Designing a minibinder against a bacterial DUF6876 domain-containing protein

Target sequence: MKKHELNLDQFTGTENYYRYYDMLLTDGAHYLAEKAGCFWLMDVIWSYVISKKWANREDFLTCTLSANNSVGKVVFDDGNDNLLATQEIPYTDFPLNKIRLFIVWNGNQFVVMLPGEY

Starting binder: NEKYSVTFTAKELLDFMDKMLELGKDADEFKAKFRDYEFTVVRDGKIGKMIVSDLSSPDKEVVFEQTYEVDDDDDGILHPLVNFKAYIEQR

Folding the sequences together gives this model.
Amino acid sequence: MKKHELNLDQFTGTENYYRYYDMLLTDGAHYLAEKAGCFWLMDVIWSYVISKKWANREDFLTCTLSANNSVGKVVFDDGNDNLLATQEIPYTDFPLNKIRLFIVWNGNQFVVMLPGEY
Amino acid sequence: NEKYSVTFTAKELLDFMDKMLELGKDADEFKAKFRDYEFTVVRDGKIGKMIVSDLSSPDKEVVFEQTYEVDDDDDGILHPLVNFKAYIEQR
Repeated sequence: MKKHELNLDQFTGTENYYRYYDMLLTDGAHYLAEKAGCFWLMDVIWSYVISKKWANREDFLTCTLSANNSVGKVVFDDGNDNLLATQEIPYTDFPLNKIRLFIVWNGNQFVVMLPGEY
Repeated sequence: NEKYSVTFTAKELLDFMDKMLELGKDADEFKAKFRDYEFTVVRDGKIGKMIVSDLSSPDKEVVFEQTYEVDDDDDGILHPLVNFKAYIEQR
């Protein structure tokens, strides 16, 4: 909520990768998780990657979090308007109404990134 | 960020998931404890429910519950676990 100050436009590529479970986060995804307090969203992403068996089967996925009135919804699709999964989030203090992340298979693991880093 | 990850580490979550899956091999209703919480899972066909009680409270208050989809591998139990983690990390 506060304007402390998500500057997501600065992320147009990544210099570092941060391990989170068996995934990697880019600079932008890691920044988002720290500054917006949303490592829990990375947990949700991981839980679907595992439960849906996407490893080595999906090359590209999107994860969209919508948050209104402290309630959220996470939607996964394949980037071609095909819905793959949704998760209701009973409570979140996420500071933006909407954020989209890309989840990209690099041949060995999924990389979670901001769209500007793709 | 220590504020949003103080309750479960990733390793602890994975270890606890494995424990719950093992308990679920023999029963459609079971309980497991982690720290001050008791997790009750009840499965009925394709629908599971996870109920979490705060054992540190005087009345052992239920503080979280969520249904989830039971699949063949029962990895669906991971969803209420991560959602509970998210819930308590924001308290």

All structures and binding effects described here are computed, and none has been measured.

1. The first mutant carries N1D, Y4F, D71P and A86S, and its predicted binding is greatly weakened relative to the parent sequence, here the starting binder. No reliable complex emerges. Three edits fall in loops with no steady target contact, while A86, in helix 2, rests against target W40. Polar serine may suit that ring poorly, but the edits cannot be separated.

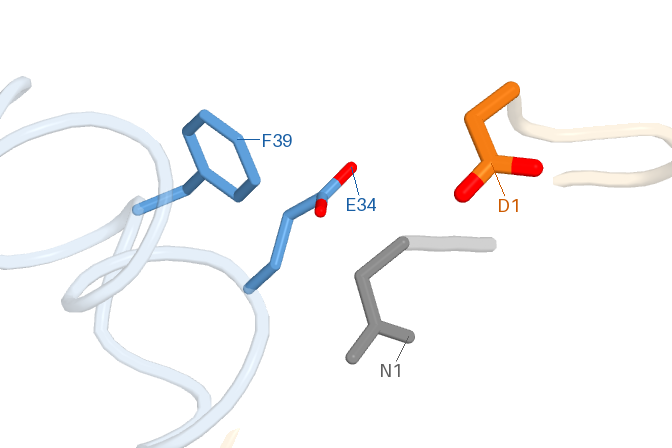
Binder edit N1D is overlaid on the parent pose with target E34 and F39, showing the old side chain in gray, the new in orange and the target in blue. In every panel, a dashed line is a polar contact in that particular model; a bond that most other predictions lack is treated as absent in the text.

2. With L13E and Q90F on the binder, predicted binding is sharply down, and the model cannot place the binder with confidence. L13, in helix 1, only grazes target Y21 and W46. Q90, in helix 2, hydrogen-bonds to the backbone of target Y91 and D93, which a phenylalanine side chain cannot do.

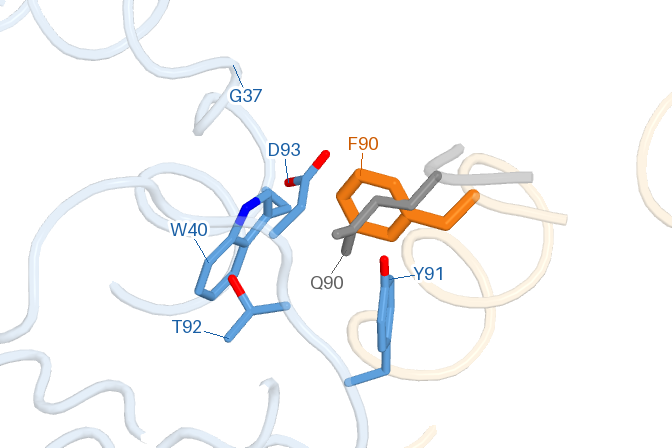
Binder edit Q90F is shown with target G37, W40, Y91, T92 and D93.

3. Carrying L14F, L78D, N83Y and K85E, the binder forms a much weaker predicted interaction, with no dependable pose. In the parent, L14 and L78 both lean on target W46, and N83 hardly reaches the target. Two edits look costly: L78D puts charge against a hydrophobic patch, and K85E turns a salt bridge with target D43 into likely repulsion.

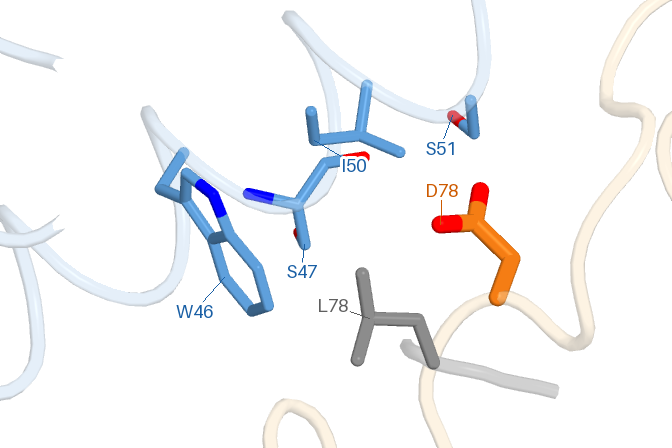
Binder edit L78D is overlaid on the parent pose with target W46, S47, I50 and S51.

4. The loop edits Y4W and D73N appear to impair modelled binding. Position 4 has no steady target contact before or after, and position 73 stays at the fringe of target K53. Losing a negative charge near that lysine could matter, but the contacts offer no clear explanation.

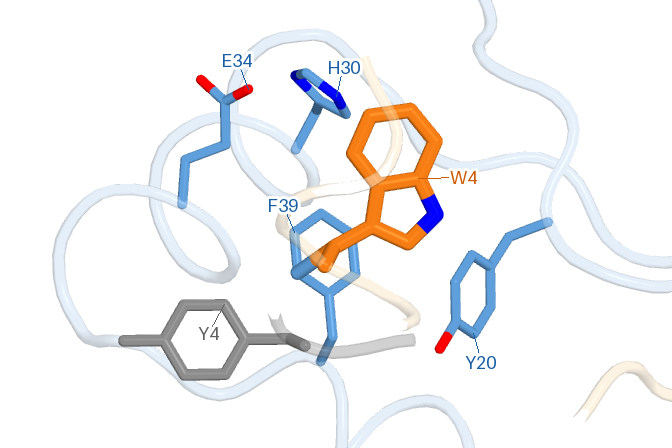
Binder edit Y4W is shown with target Y20, H30, E34 and F39, the parent overlaid on the mutant pose.

5. The mutant with D71W, D75E, N83D and A86Q is predicted to be a far weaker binder. Its placement is uncertain. D75E keeps the charge that pairs with target K53 but lengthens its reach, N83D brings acid near target E88, and A86Q may crowd target W40. Any of these could contribute.

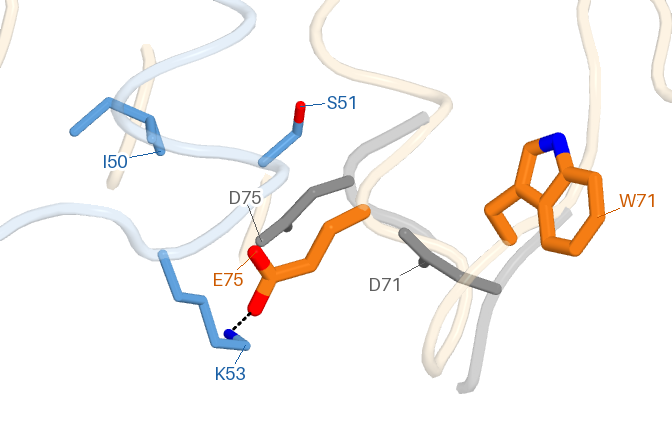
Binder edits D75E and D71W are shown with target I50, S51 and K53.

6. Predicted affinity after D75N and L78K stands far below that of the parent sequence, again without a trustworthy pose. D75N removes the charge pairing with target K53. L78K places a cation where leucine covers target W46, S47 and I50, and burying charge is usually expensive.

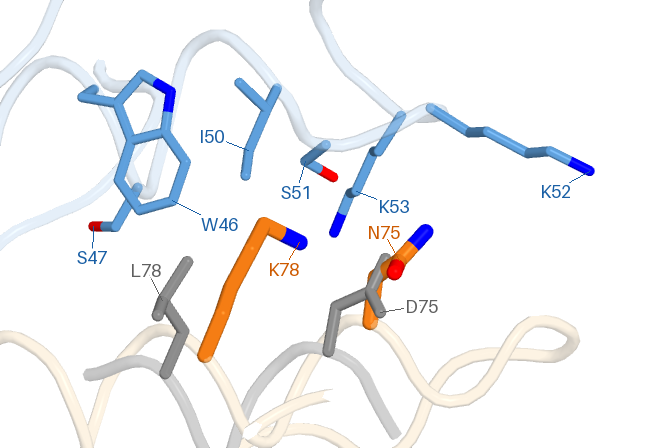
Binder edits L78K and D75N are shown with target W46, S47, I50, S51, K52 and K53.

7. For Y4F with K85M, the prediction is greatly weakened binding, and no pose is convincing. Methionine keeps much of lysine's length but cannot form its salt bridge to target D43. That is the likelier cause, although every mutant altered at position 4 has also fared worse.

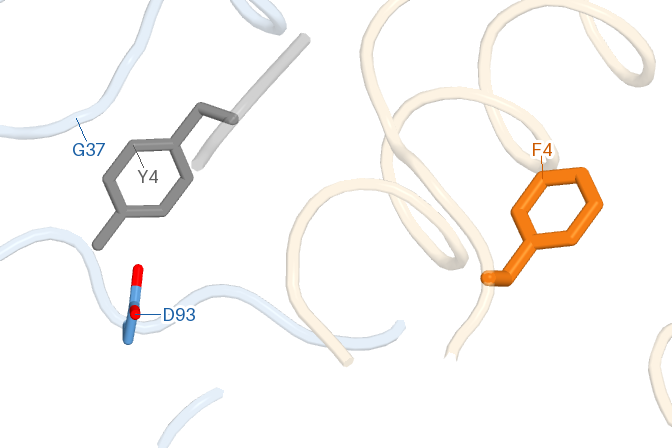
Binder edit Y4F is overlaid on the parent pose with target G37 and D93.

8. With A10L and H79P on the binder, predicted binding is sharply up. In helix 1, alanine reaches only target Y21, whereas leucine spans Y21 and W46, plausibly burying more aromatic surface. P79 gives up histidine's hydrogen bonds to target S47 and S51 and lies against S47, Y48 and S51 instead. It sits near the start of helix 2, where proline is readily accommodated. Binder E69 gains a salt bridge to target K52, while binder D75 loses its own to K53. Neither edit can take sole credit, and both enter the parent sequence.

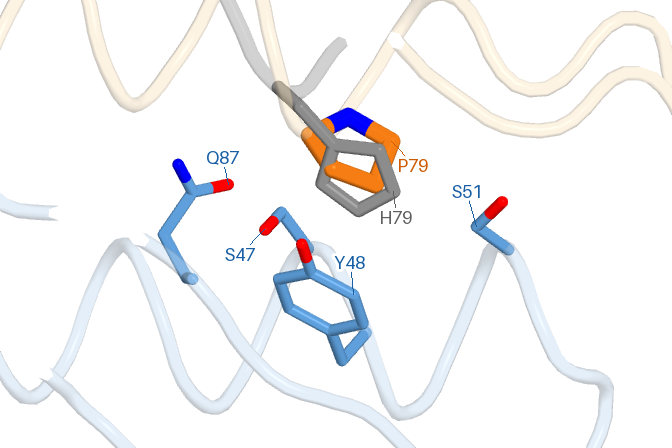
Binder edit H79P is shown with target S47, Y48, S51 and Q87.

9. Carrying L14R and N83H, the binder forms a weaker predicted interaction than its new parent. R14 still touches target W46, but brings charge to a hydrophobic contact. H83 hydrogen-bonds to target Q87 and loses asparagine's bond to the backbone of target E88, a strand residue. The pose shifts, so the cost may be spread across the interface.

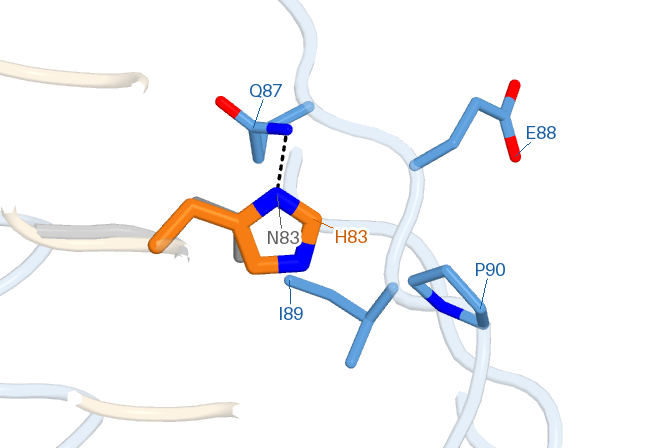
Binder edit N83H is shown with target Q87, E88, I89 and P90.

10. Together, K11D, G76D, I77L and P80Q appear to improve modelled binding. In the loop before helix 2, D76 adds a hydrogen bond to target S51 and a salt bridge to K52, while neighboring binder D74 now pairs with target K53. Q80 supplies a hydrogen bond to target Q87 that proline could not. D11 only brushes target Y21 and L77 makes no steady contact, so the new polar contacts are the likeliest source of the gain. All four edits join the parent sequence.

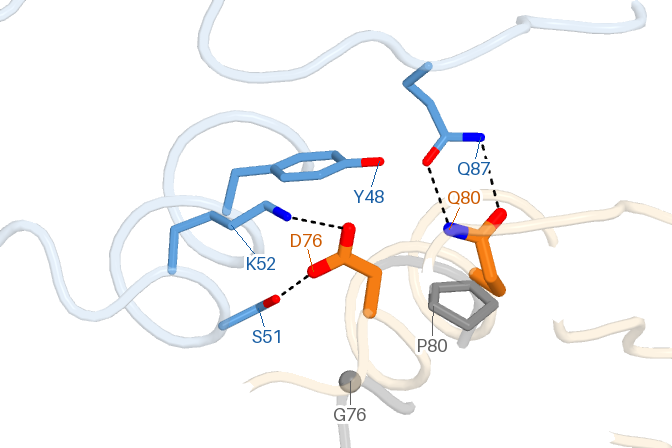
Binder edits G76D and P80Q are shown with target Y48, S51, K52 and Q87.

11. The mutant with L10F, D76E, N83Q and R91P is predicted to be a weaker binder. F10 extends its contacts to target Y20, but the other edits each give something up. E76 keeps the salt bridge to target K52 without the hydrogen bond to S51, Q83 loses the bond to the target E88 backbone, and P91 leaves target Y91. An extra carbon may be enough to misplace a polar group.

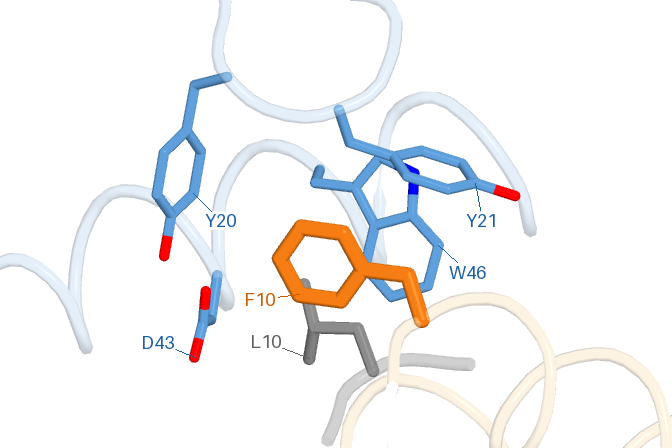
Binder edit L10F is shown with target Y20, Y21, D43 and W46.

12. Predicted affinity after F64K, D74E, L78W and R91I stands far below the parent's, and the complex is no longer reliably modelled. F64K removes a ring on binder strand 4 that rests on target P90, and tryptophan may overfill leucine's site beside target W46. The other edits alter contacts with target K53 and Y91.

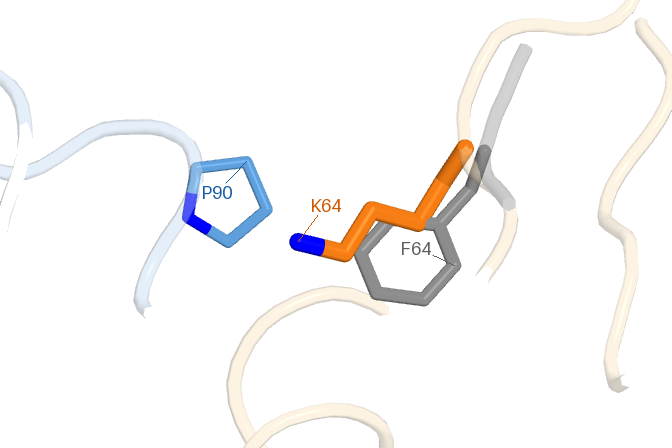
Binder edit F64K is overlaid on the parent pose with target P90.

13. For Q80Y with Q90D, the prediction is greatly weakened binding. Y80 touches target Q87 without the former hydrogen bond. Binder Q90 bonds to target W40, T92 and the backbone of Y91 and D93, whereas the shorter aspartate loses all of this bonding and sets its charge near D93. Repulsion there probably adds to the cost.

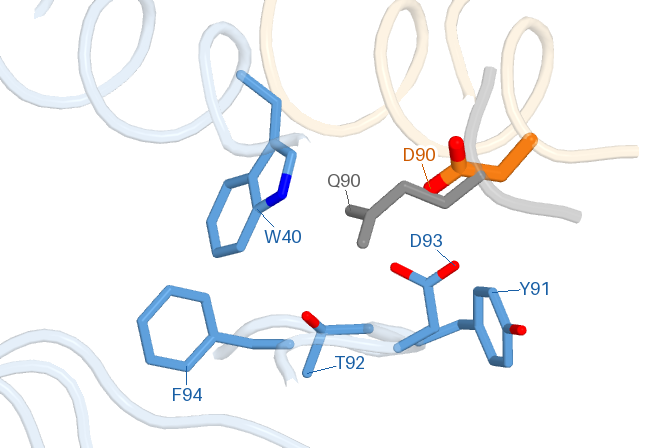
Binder edit Q90D is shown with target W40, Y91, T92, D93 and F94.

14. With L10V, Q66E, E69D and R91Q on the binder, predicted binding is down. The smaller V10 keeps target Y21 and W46 but loses D43. On strand 4, D69 no longer reaches target K52, and E66 remains peripheral. Q91 scarcely meets target Y91. Shorter side chains seem to loosen several contacts at once.

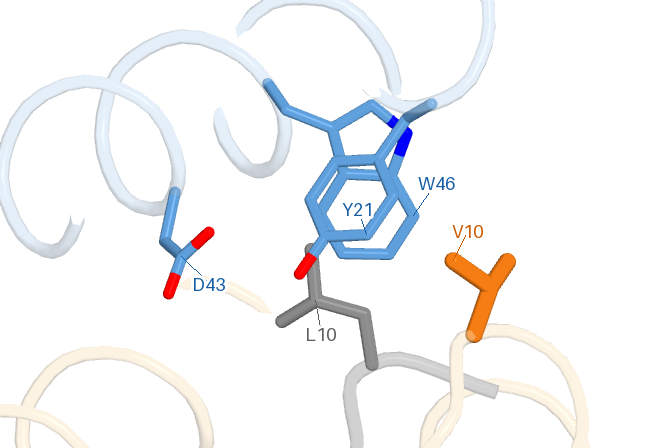
Binder edit L10V is shown with target Y21, D43 and W46.

15. Carrying L78Y and Q90R, the binder forms a much weaker predicted interaction. Y78 touches target S47 but loses W46 and I50. R90 gains a salt bridge to target D93 and a bond to the G37 backbone, replacing glutamine's hydrogen bonds. An attractive charge pair evidently does not make up for the combined losses.

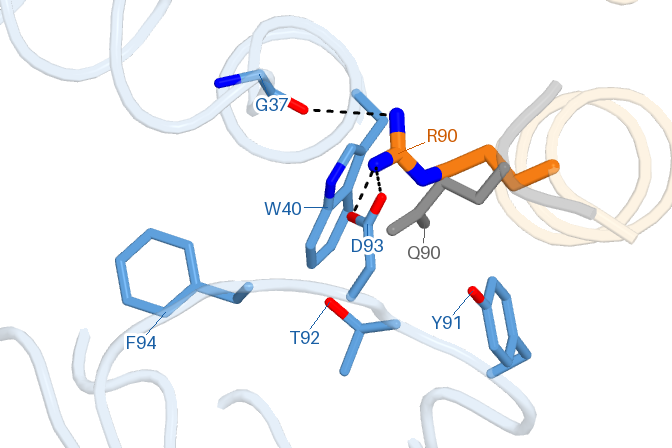
Binder edit Q90R is shown with target G37, W40, Y91, T92, D93 and F94.

16. The edits L78I, V82N, N83V and R91Y appear to impair modelled binding severely. I78, branched closer to the backbone than leucine, retains only target I50. N82 hydrogen-bonds to target S47 but loses valine's packing on V44 and W46, and V83 drops the bond to the target E88 backbone. Losing contact with W46 from two positions is a plausible cause.

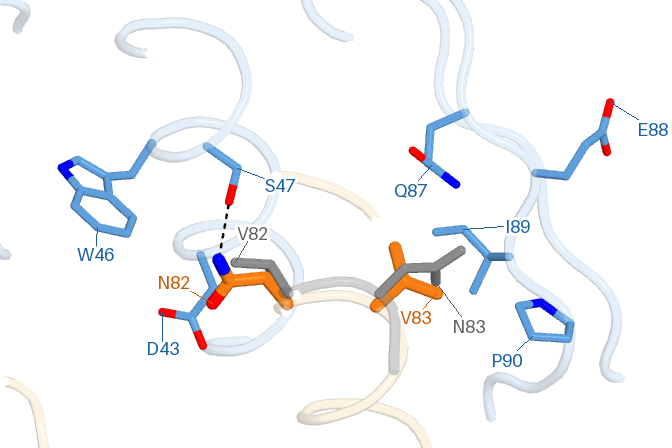
Binder edits V82N and N83V are shown with target D43, W46, S47, Q87, E88, I89 and P90.

17. The mutant with D74V and R91Y is predicted to bind about as well as the parent sequence, which is retained. V74 trades the salt bridge to target K53 for packing on K52, and Y91 on the binder only skims the target's Y91. Binder Q90 also loses its bonds to target W40 and the Y91 backbone. These contacts seem replaceable, and R91Y is unlikely to explain the previous mutant's drop.

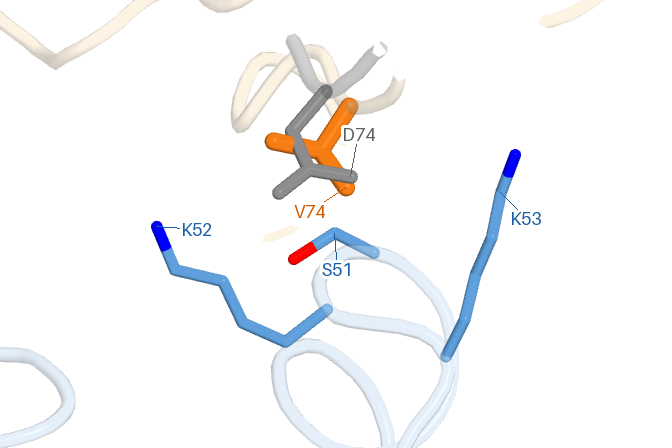
Binder edit D74V is shown with target S51, K52 and K53.

The best design is mutant 10, which carries A10L, K11D, G76D, I77L, H79P and P80Q. It is predicted to bind far better than the starting binder, with a confidently modelled interface.

Final binder: NEKYSVTFTLDELLDFMDKMLELGKDADEFKAKFRDYEFTVVRDGKIGKMIVSDLSSPDKEVVFEQTYEVDDDDDDLLPQLVNFKAYIEQR

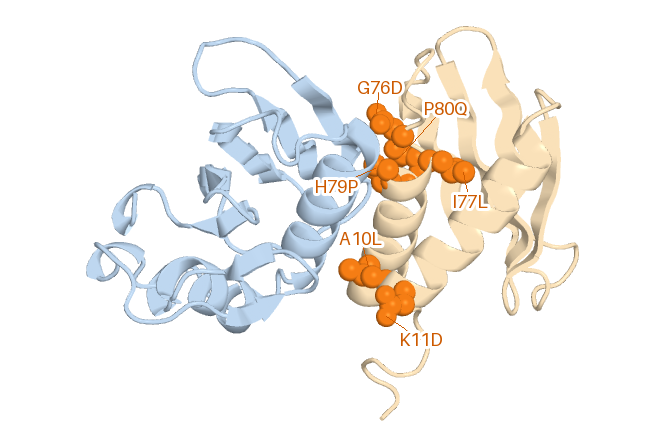
The final complex has the target in pale blue, the binder in pale orange and side chains that differ from the start as orange spheres.

Because every mutant combines edits, preferences at single positions remain inferences. The predictions favor aliphatic side chains on target W46 and its surroundings, supplied by binder L10, L14, L78 and V82, with proline at 79 and a small alanine at 86 against target W40. Around this core they favor acids at binder 69 and 76 for target K52, and lysine at 85 for target D43. Neutral amides suit binder 80, 83 and 90, where they hydrogen-bond to target Q87, the E88 backbone and the Y91 to D93 loop, while binder F64 covers target P90. Binder positions 74 and 91 tolerate some change. The predictions argue against charged, aromatic or differently branched replacements for binder L78, a polar group at 82, acid facing target D93, and length changes that break the polar contacts at binder 69, 76 and 83.